Nanobody substitutions against Streptomyces stage V sporulation protein S

A helical methionine sat in the hydrophobic part of the site on Streptomyces stage V sporulation protein S, near a strand offering backbone hydrogen bonds. All structures and binding outcomes described here were computed, and none had experimental support.

Target sequence: MPPYSQYVTTKKPLSEETQMKRKEGEDITVLVKSSTAATSLGSMLARSIYEGKRVTLRAVGASAVNQAAKSIAIAQGFAGPRGHDLWVKPHFFDSDIAGKKVTGVAFRVVDHA

Starting nanobody sequence: QVQLQESGGGLVQPGGSLRLSCAASGLSIEFYNVGWFRQAPGKEREFVAMIRNDGDSTDYADSVKGRFTISRDNGKNTVYLQMDSLKPEDTAVYYCAAVLSSRRTLRNPNRYSSWGQGTQVTVSS

Predicted structure:
Amino acid sequence: MPPYSQYVTTKKPLSEETQMKRKEGEDITVLVKSSTAATSLGSMLARSIYEGKRVTLRAVGASAVNQAAKSIAIAQGFAGPRGHDLWVKPHFFDSDIAGKKVTGVAFRVVDHA
Amino acid sequence: QVQLQESGGGLVQPGGSLRLSCAASGLSIEFYNVGWFRQAPGKEREFVAMIRNDGDSTDYADSVKGRFTISRDNGKNTVYLQMDSLKPEDTAVYYCAAVLSSRRTLRNPNRYSSWGQGTQVTVSS
Repeated sequence: MPPYSQYVTTKKPLSEETQMKRKEGEDITVLVKSSTAATSLGSMLARSIYEGKRVTLRAVGASAVNQAAKSIAIAQGFAGPRGHDLWVKPHFFDSDIAGKKVTGVAFRVVDHA
Repeated sequence: QVQLQESGGGLVQPGGSLRLSCAASGLSIEFYNVGWFRQAPGKEREFVAMIRNDGDSTDYADSVKGRFTISRDNGKNTVYLQMDSLKPEDTAVYYCAAVLSSRRTLRNPNRYSSWGQGTQVTVSS
């Protein structure tokens, strides 16, 4: 497993106009844990998509990543019949969790319907 | 929507301790940012403490920092406010509140979409 030291920093600020042109949809960020029930998270994700919200799932470690990925698949199962088509943009994130600096994987969920 | 119910309030002497509970039902509290607010008679509702859904980072009002501790137990679907070294100035109705969104400062009560009914805390000799 490669070390987190391969973190890539690209700092290019978006213009204020570009940021203002983004949809009104509310951004939600959730930390996914190995103990998170994928069905519960999938249901919350689907409901958030129906409400036009943008959801990012953050996960640290393989088990949490598994739950995040499963939850997105479950959400697509709920959302597909309603005409939603969920896409995922993965990226790394750094955070301070319980006083420790950690690097994990985030999944930005986008509705391409 | 998530339903919230506070408990654990009561009458306590200065210097004493109480633990408030905010029990959630309907939906998992794990996915919510949760805050505690308080309101004394004749005053506006004020921020006390909050815990985030993104790794349990916390924030406290200056007036309670070092004395109060917020925590989360997802297994019991409950958020707690441990209140130590209580002062008469802490007398108020305490409310818990929850919101999914993380985009804004979460000290403002208007950011929260779900509220409990409140529990009375009275600190008196």

Residues were numbered sequentially along each chain, without an antibody scheme. Initially, binder F31 in CDR1 rested against target V30, T36, S40, L41 and M44, while binder E30 hydrogen-bonded to target T36. In CDR2, N53 paired backbones with target L31, and D56 formed a salt bridge with target K33. CDR3 contacted target E26 and I28.

The first design carried L27F/F31Y/L100F. Binder L27 had grazed target R47, F31 had occupied the target's M44 patch, and L100 had contacted target I28. For this variant, predicted affinity declined sharply. No reliable binding mode emerged, possibly because larger side chains crowded the interface.

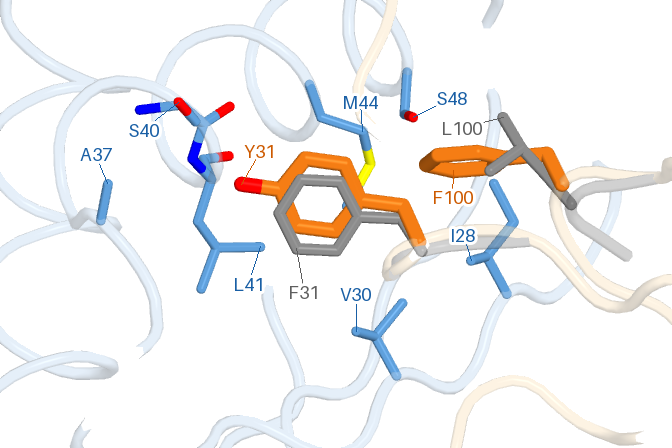
F31Y/L100F overlaid on the earlier pose, with old side chains gray, new ones orange, and target residues, including I28, V30 and M44, blue. In every panel, a dashed line is a polar contact in that particular model; only those that persist from model to model count as bonds in the text.

D54S changed a CDR2 aspartate that had brushed target L31. Introducing it was predicted to lower binding. The nanobody could not be placed with confidence, which so marginal a contact did not explain.

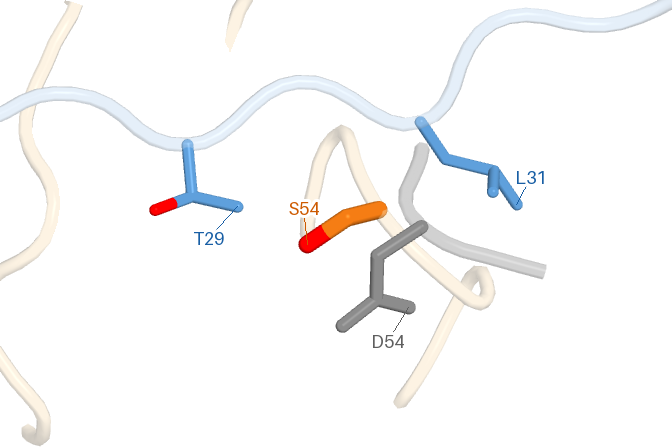
D54S with target T29 and L31.

L27F/E30D/F31L altered the CDR1 residues facing target R47, T36 and the M44 patch, respectively. In the prediction, this mutant looked like a large step backward. Its placement was uncertain; aspartate may have fallen short of target T36, or leucine may have covered the patch poorly.

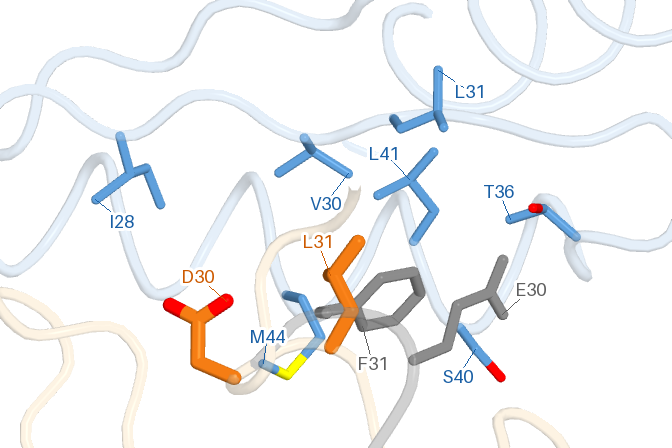
E30D/F31L with target V30, T36, L41 and M44.

R111Y replaced a CDR3 arginine that had no consistent target contact. Predicted affinity improved, and this variant became the current lead. The tyrosine also lacked a steady partner, but binder S101 switched its hydrogen bond from target E26 to the target G25 backbone, suggesting an indirect effect on loop shape.

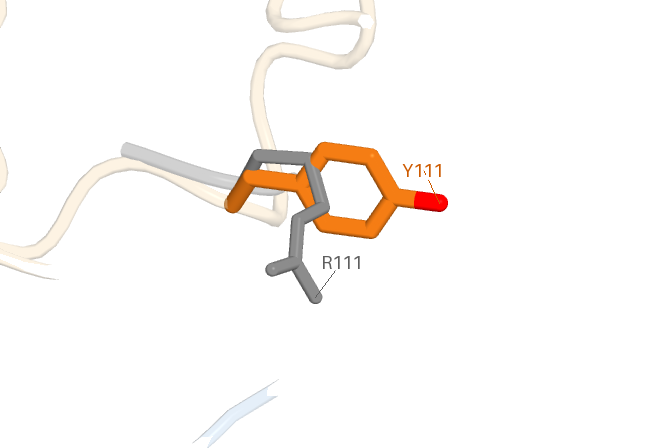
R111Y, with no target residue near enough to draw.

G26S/D54S/G55D was built on that lead. Binder G26 had lacked stable contacts, D54 had grazed target T29 and L31, and G55 had brushed target L31 and I97. These substitutions were predicted to lower binding. S54 settled against target T29, while S26 and D55 had no regular partners. Binder S102 gained contacts with target D27, but S101 lost its bond to target G25, perhaps outweighing those gains.

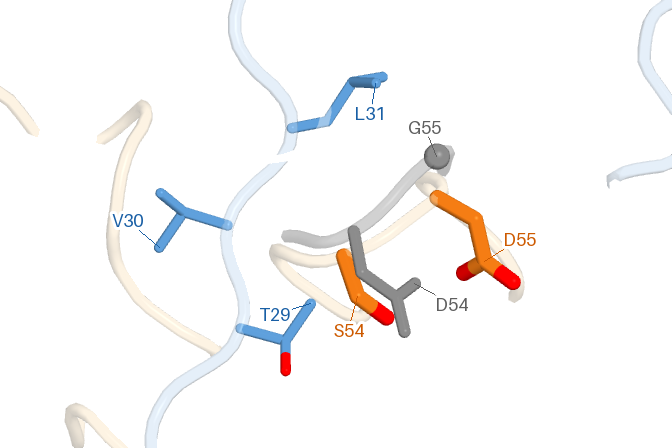
D54S/G55D with target T29, V30 and L31.

D54E/S102G/R103F lengthened binder D54 and altered CDR3, where S102 had hydrogen-bonded to the backbone of target D27 and T29, and R103 had skimmed target E24 and G25. The modelled mutant looked like a major setback and had no dependable pose. Glycine may have loosened the strand pairing by removing a hydroxyl and adding flexibility, although its effect was not isolated.

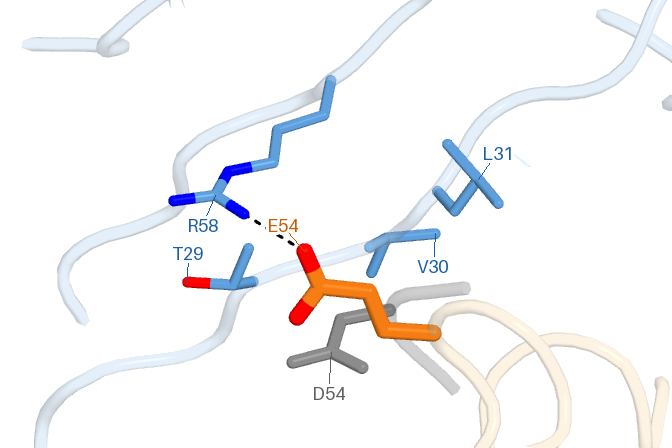
D54E with target T29, L31 and R58.

F31M/D54V/S102D changed the binder's ring on the M44 patch, its aspartate near target L31 and its strand-pairing serine. Computed affinity fell steeply, and no convincing complex formed. Losing the flat ring or placing a carboxylate near backbone carbonyls could each have contributed.

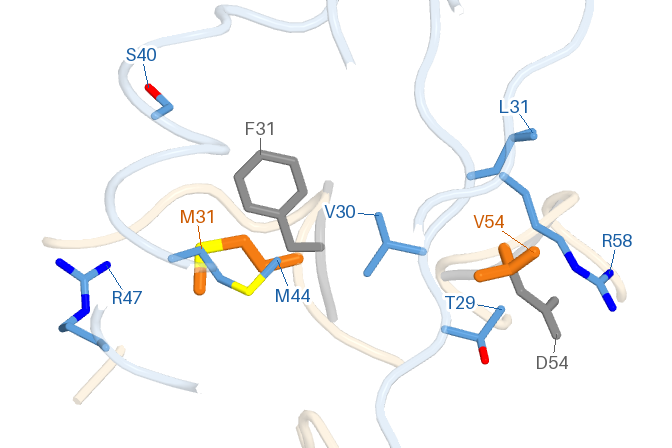
F31M/D54V superimposed on the earlier pose, with target T29, L31, S40 and M44.

D54N removed the binder's charge beside target T29 and L31 while keeping a similar shape. Introducing it was predicted to lower binding greatly. The pose became uncertain, suggesting that negative charge helped this loop despite the aspartate's slight contacts.

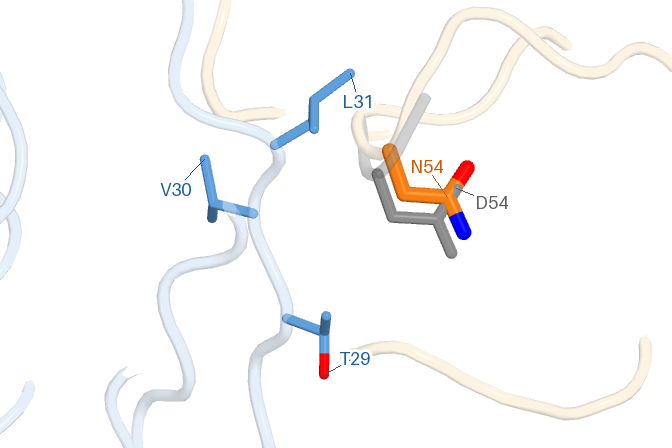
D54N with target T29, V30 and L31.

D54S was then applied alone to the R111Y lead, replacing the same lightly contacting aspartate. In the prediction, it looked like a large step backward. As on the starting sequence, no reliable pose emerged, consistent with a role for the lost charge.

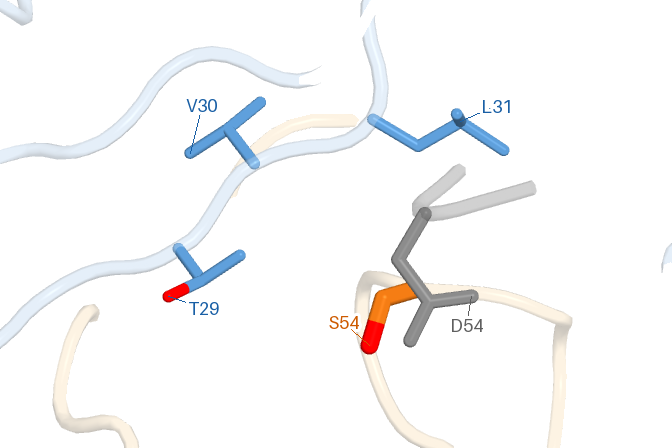
D54S beside target T29, V30 and L31.

R104S shortened a CDR3 arginine with no lasting target contact. For this variant, predicted affinity declined. S104 also lacked a steady partner, and the nanobody shifted. Binder S102 gained a bond to the target D27 backbone while S101 lost its bond to target G25, possibly an unfavorable exchange.

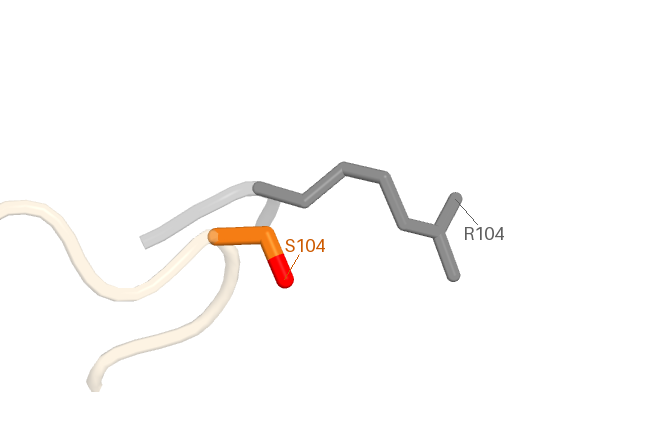
R104S, with no target residue within drawing range.

F31W/D54P/S102N revisited the binder positions facing the target's M44 patch, L31 and D27 backbone. These substitutions were predicted to weaken binding severely. The complex was poorly defined; tryptophan's bulk, proline's backbone constraint or the loss of the serine hydroxyl might have been responsible.

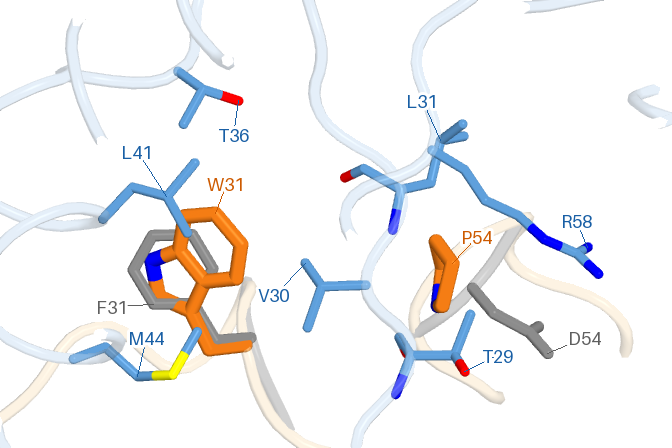
F31W/D54P overlaid on the earlier pose, with target T29, L31, L41 and M44.

F31L/N53S/L100R altered the binder's ring on the M44 patch, the asparagine bonded to the backbone of target T29 and L31, and the leucine against target I28 and M44. The modelled mutant looked much weaker and had no credible placement. Arginine's charge probably suited that hydrophobic surface poorly, although the other changes could also have mattered.

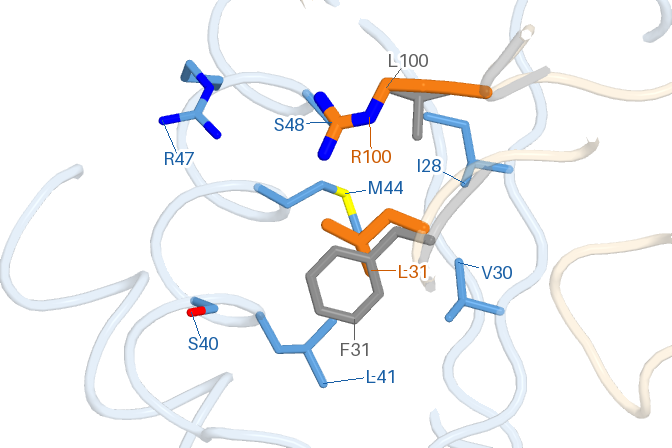
F31L/L100R laid over the earlier pose, with target I28, V30, M44 and R47.

D54S/G55D/R104S combined changes at two CDR2 residues that had grazed target L31 with one at the unengaged CDR3 arginine. Predicted affinity improved, and this design, retaining R111Y, became the current lead. S54 rested against target T29, D55 lightly touched target L31, R58, S95, D96 and I97, and S104 hydrogen-bonded to target E24 through both backbone and side chain. D55 may have replaced the charge lost at position 54. Because D54S and R104S had each fared worse alone, the gain appeared to depend on context, although G55D was never tested by itself.

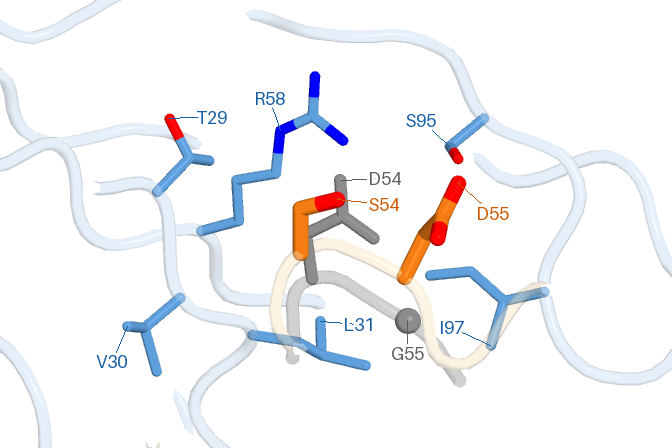
D54S/G55D with target T29, L31, R58, S95 and I97.

N53Y replaced the new lead's asparagine, which had bonded to the backbone of target T29 and L31. Introducing it was predicted to lower binding markedly. No trustworthy pose remained, plausibly because a bulky ring could not reproduce the amide's close fit to the strand.

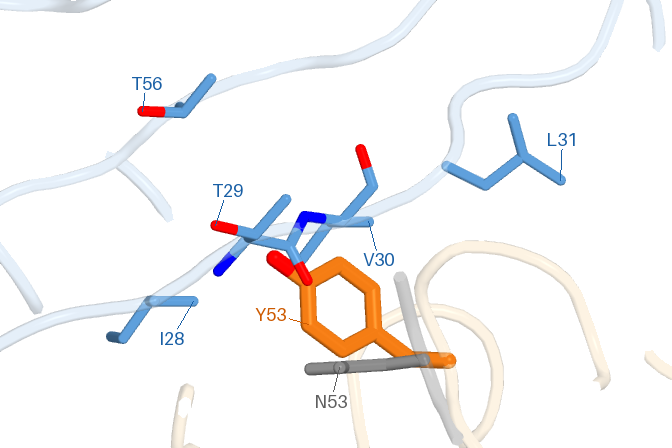
N53Y superimposed on the earlier pose, with target T29, V30 and L31.

D55V changed the binder aspartate lying loosely against target L31, R58 and S95 to I97. In the prediction, this mutant looked like a large step backward. Its binding mode was unresolved. Valine may have strained the turn or removed a useful attraction to target R58.

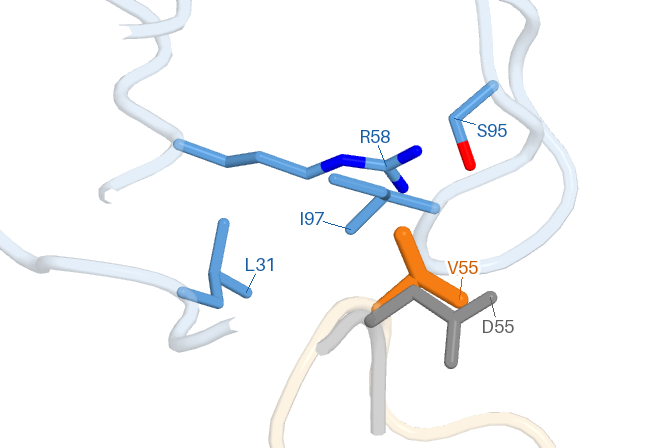
D55V with target L31, R58, S95 and I97.

E30L replaced the binder glutamate that had both leaned on and hydrogen-bonded to target T36. For this variant, predicted affinity declined sharply. The nanobody had no assured position, suggesting that hydrophobic contact could not stand in for the hydrogen bond.

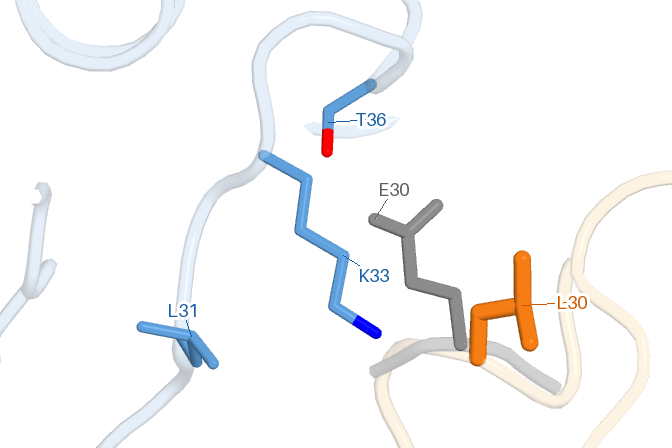
E30L overlaid on the earlier pose, with target L31, K33 and T36.

The best design overall carried D54S/G55D/R104S/R111Y. Its predicted binding was far better than that of the starting nanobody, although confidence in its interface was only moderate.

Final sequence: QVQLQESGGGLVQPGGSLRLSCAASGLSIEFYNVGWFRQAPGKEREFVAMIRNSDDSTDYADSVKGRFTISRDNGKNTVYLQMDSLKPEDTAVYYCAAVLSSRSTLRNPNYYSSWGQGTQVTVSS

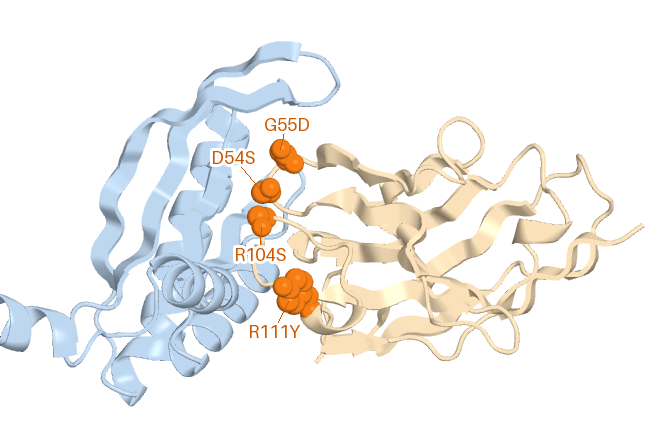
The final complex, with the target pale blue, the binder pale orange and side chains differing from the start as orange spheres.

The predictions favored a binder with phenylalanine at 31 on the target's M44 patch and leucine at 100 against target I28 and M44. Small polar residues, N53, S101 and S102, bonded to the target backbone, while acidic E30 and D56 met target T36 and K33. Single substitutions supported keeping E30 and N53; the evidence for F31, L100 and S102 came from combined changes, and that for D56 and S101 from contacts alone. The models also favored binder Y111, and S54 and S104 together with D55. They disfavored bulk at binder position 53, leucine at 30, combinations that replaced F31 or S102, and a CDR2 with no aspartate at either 54 or 55.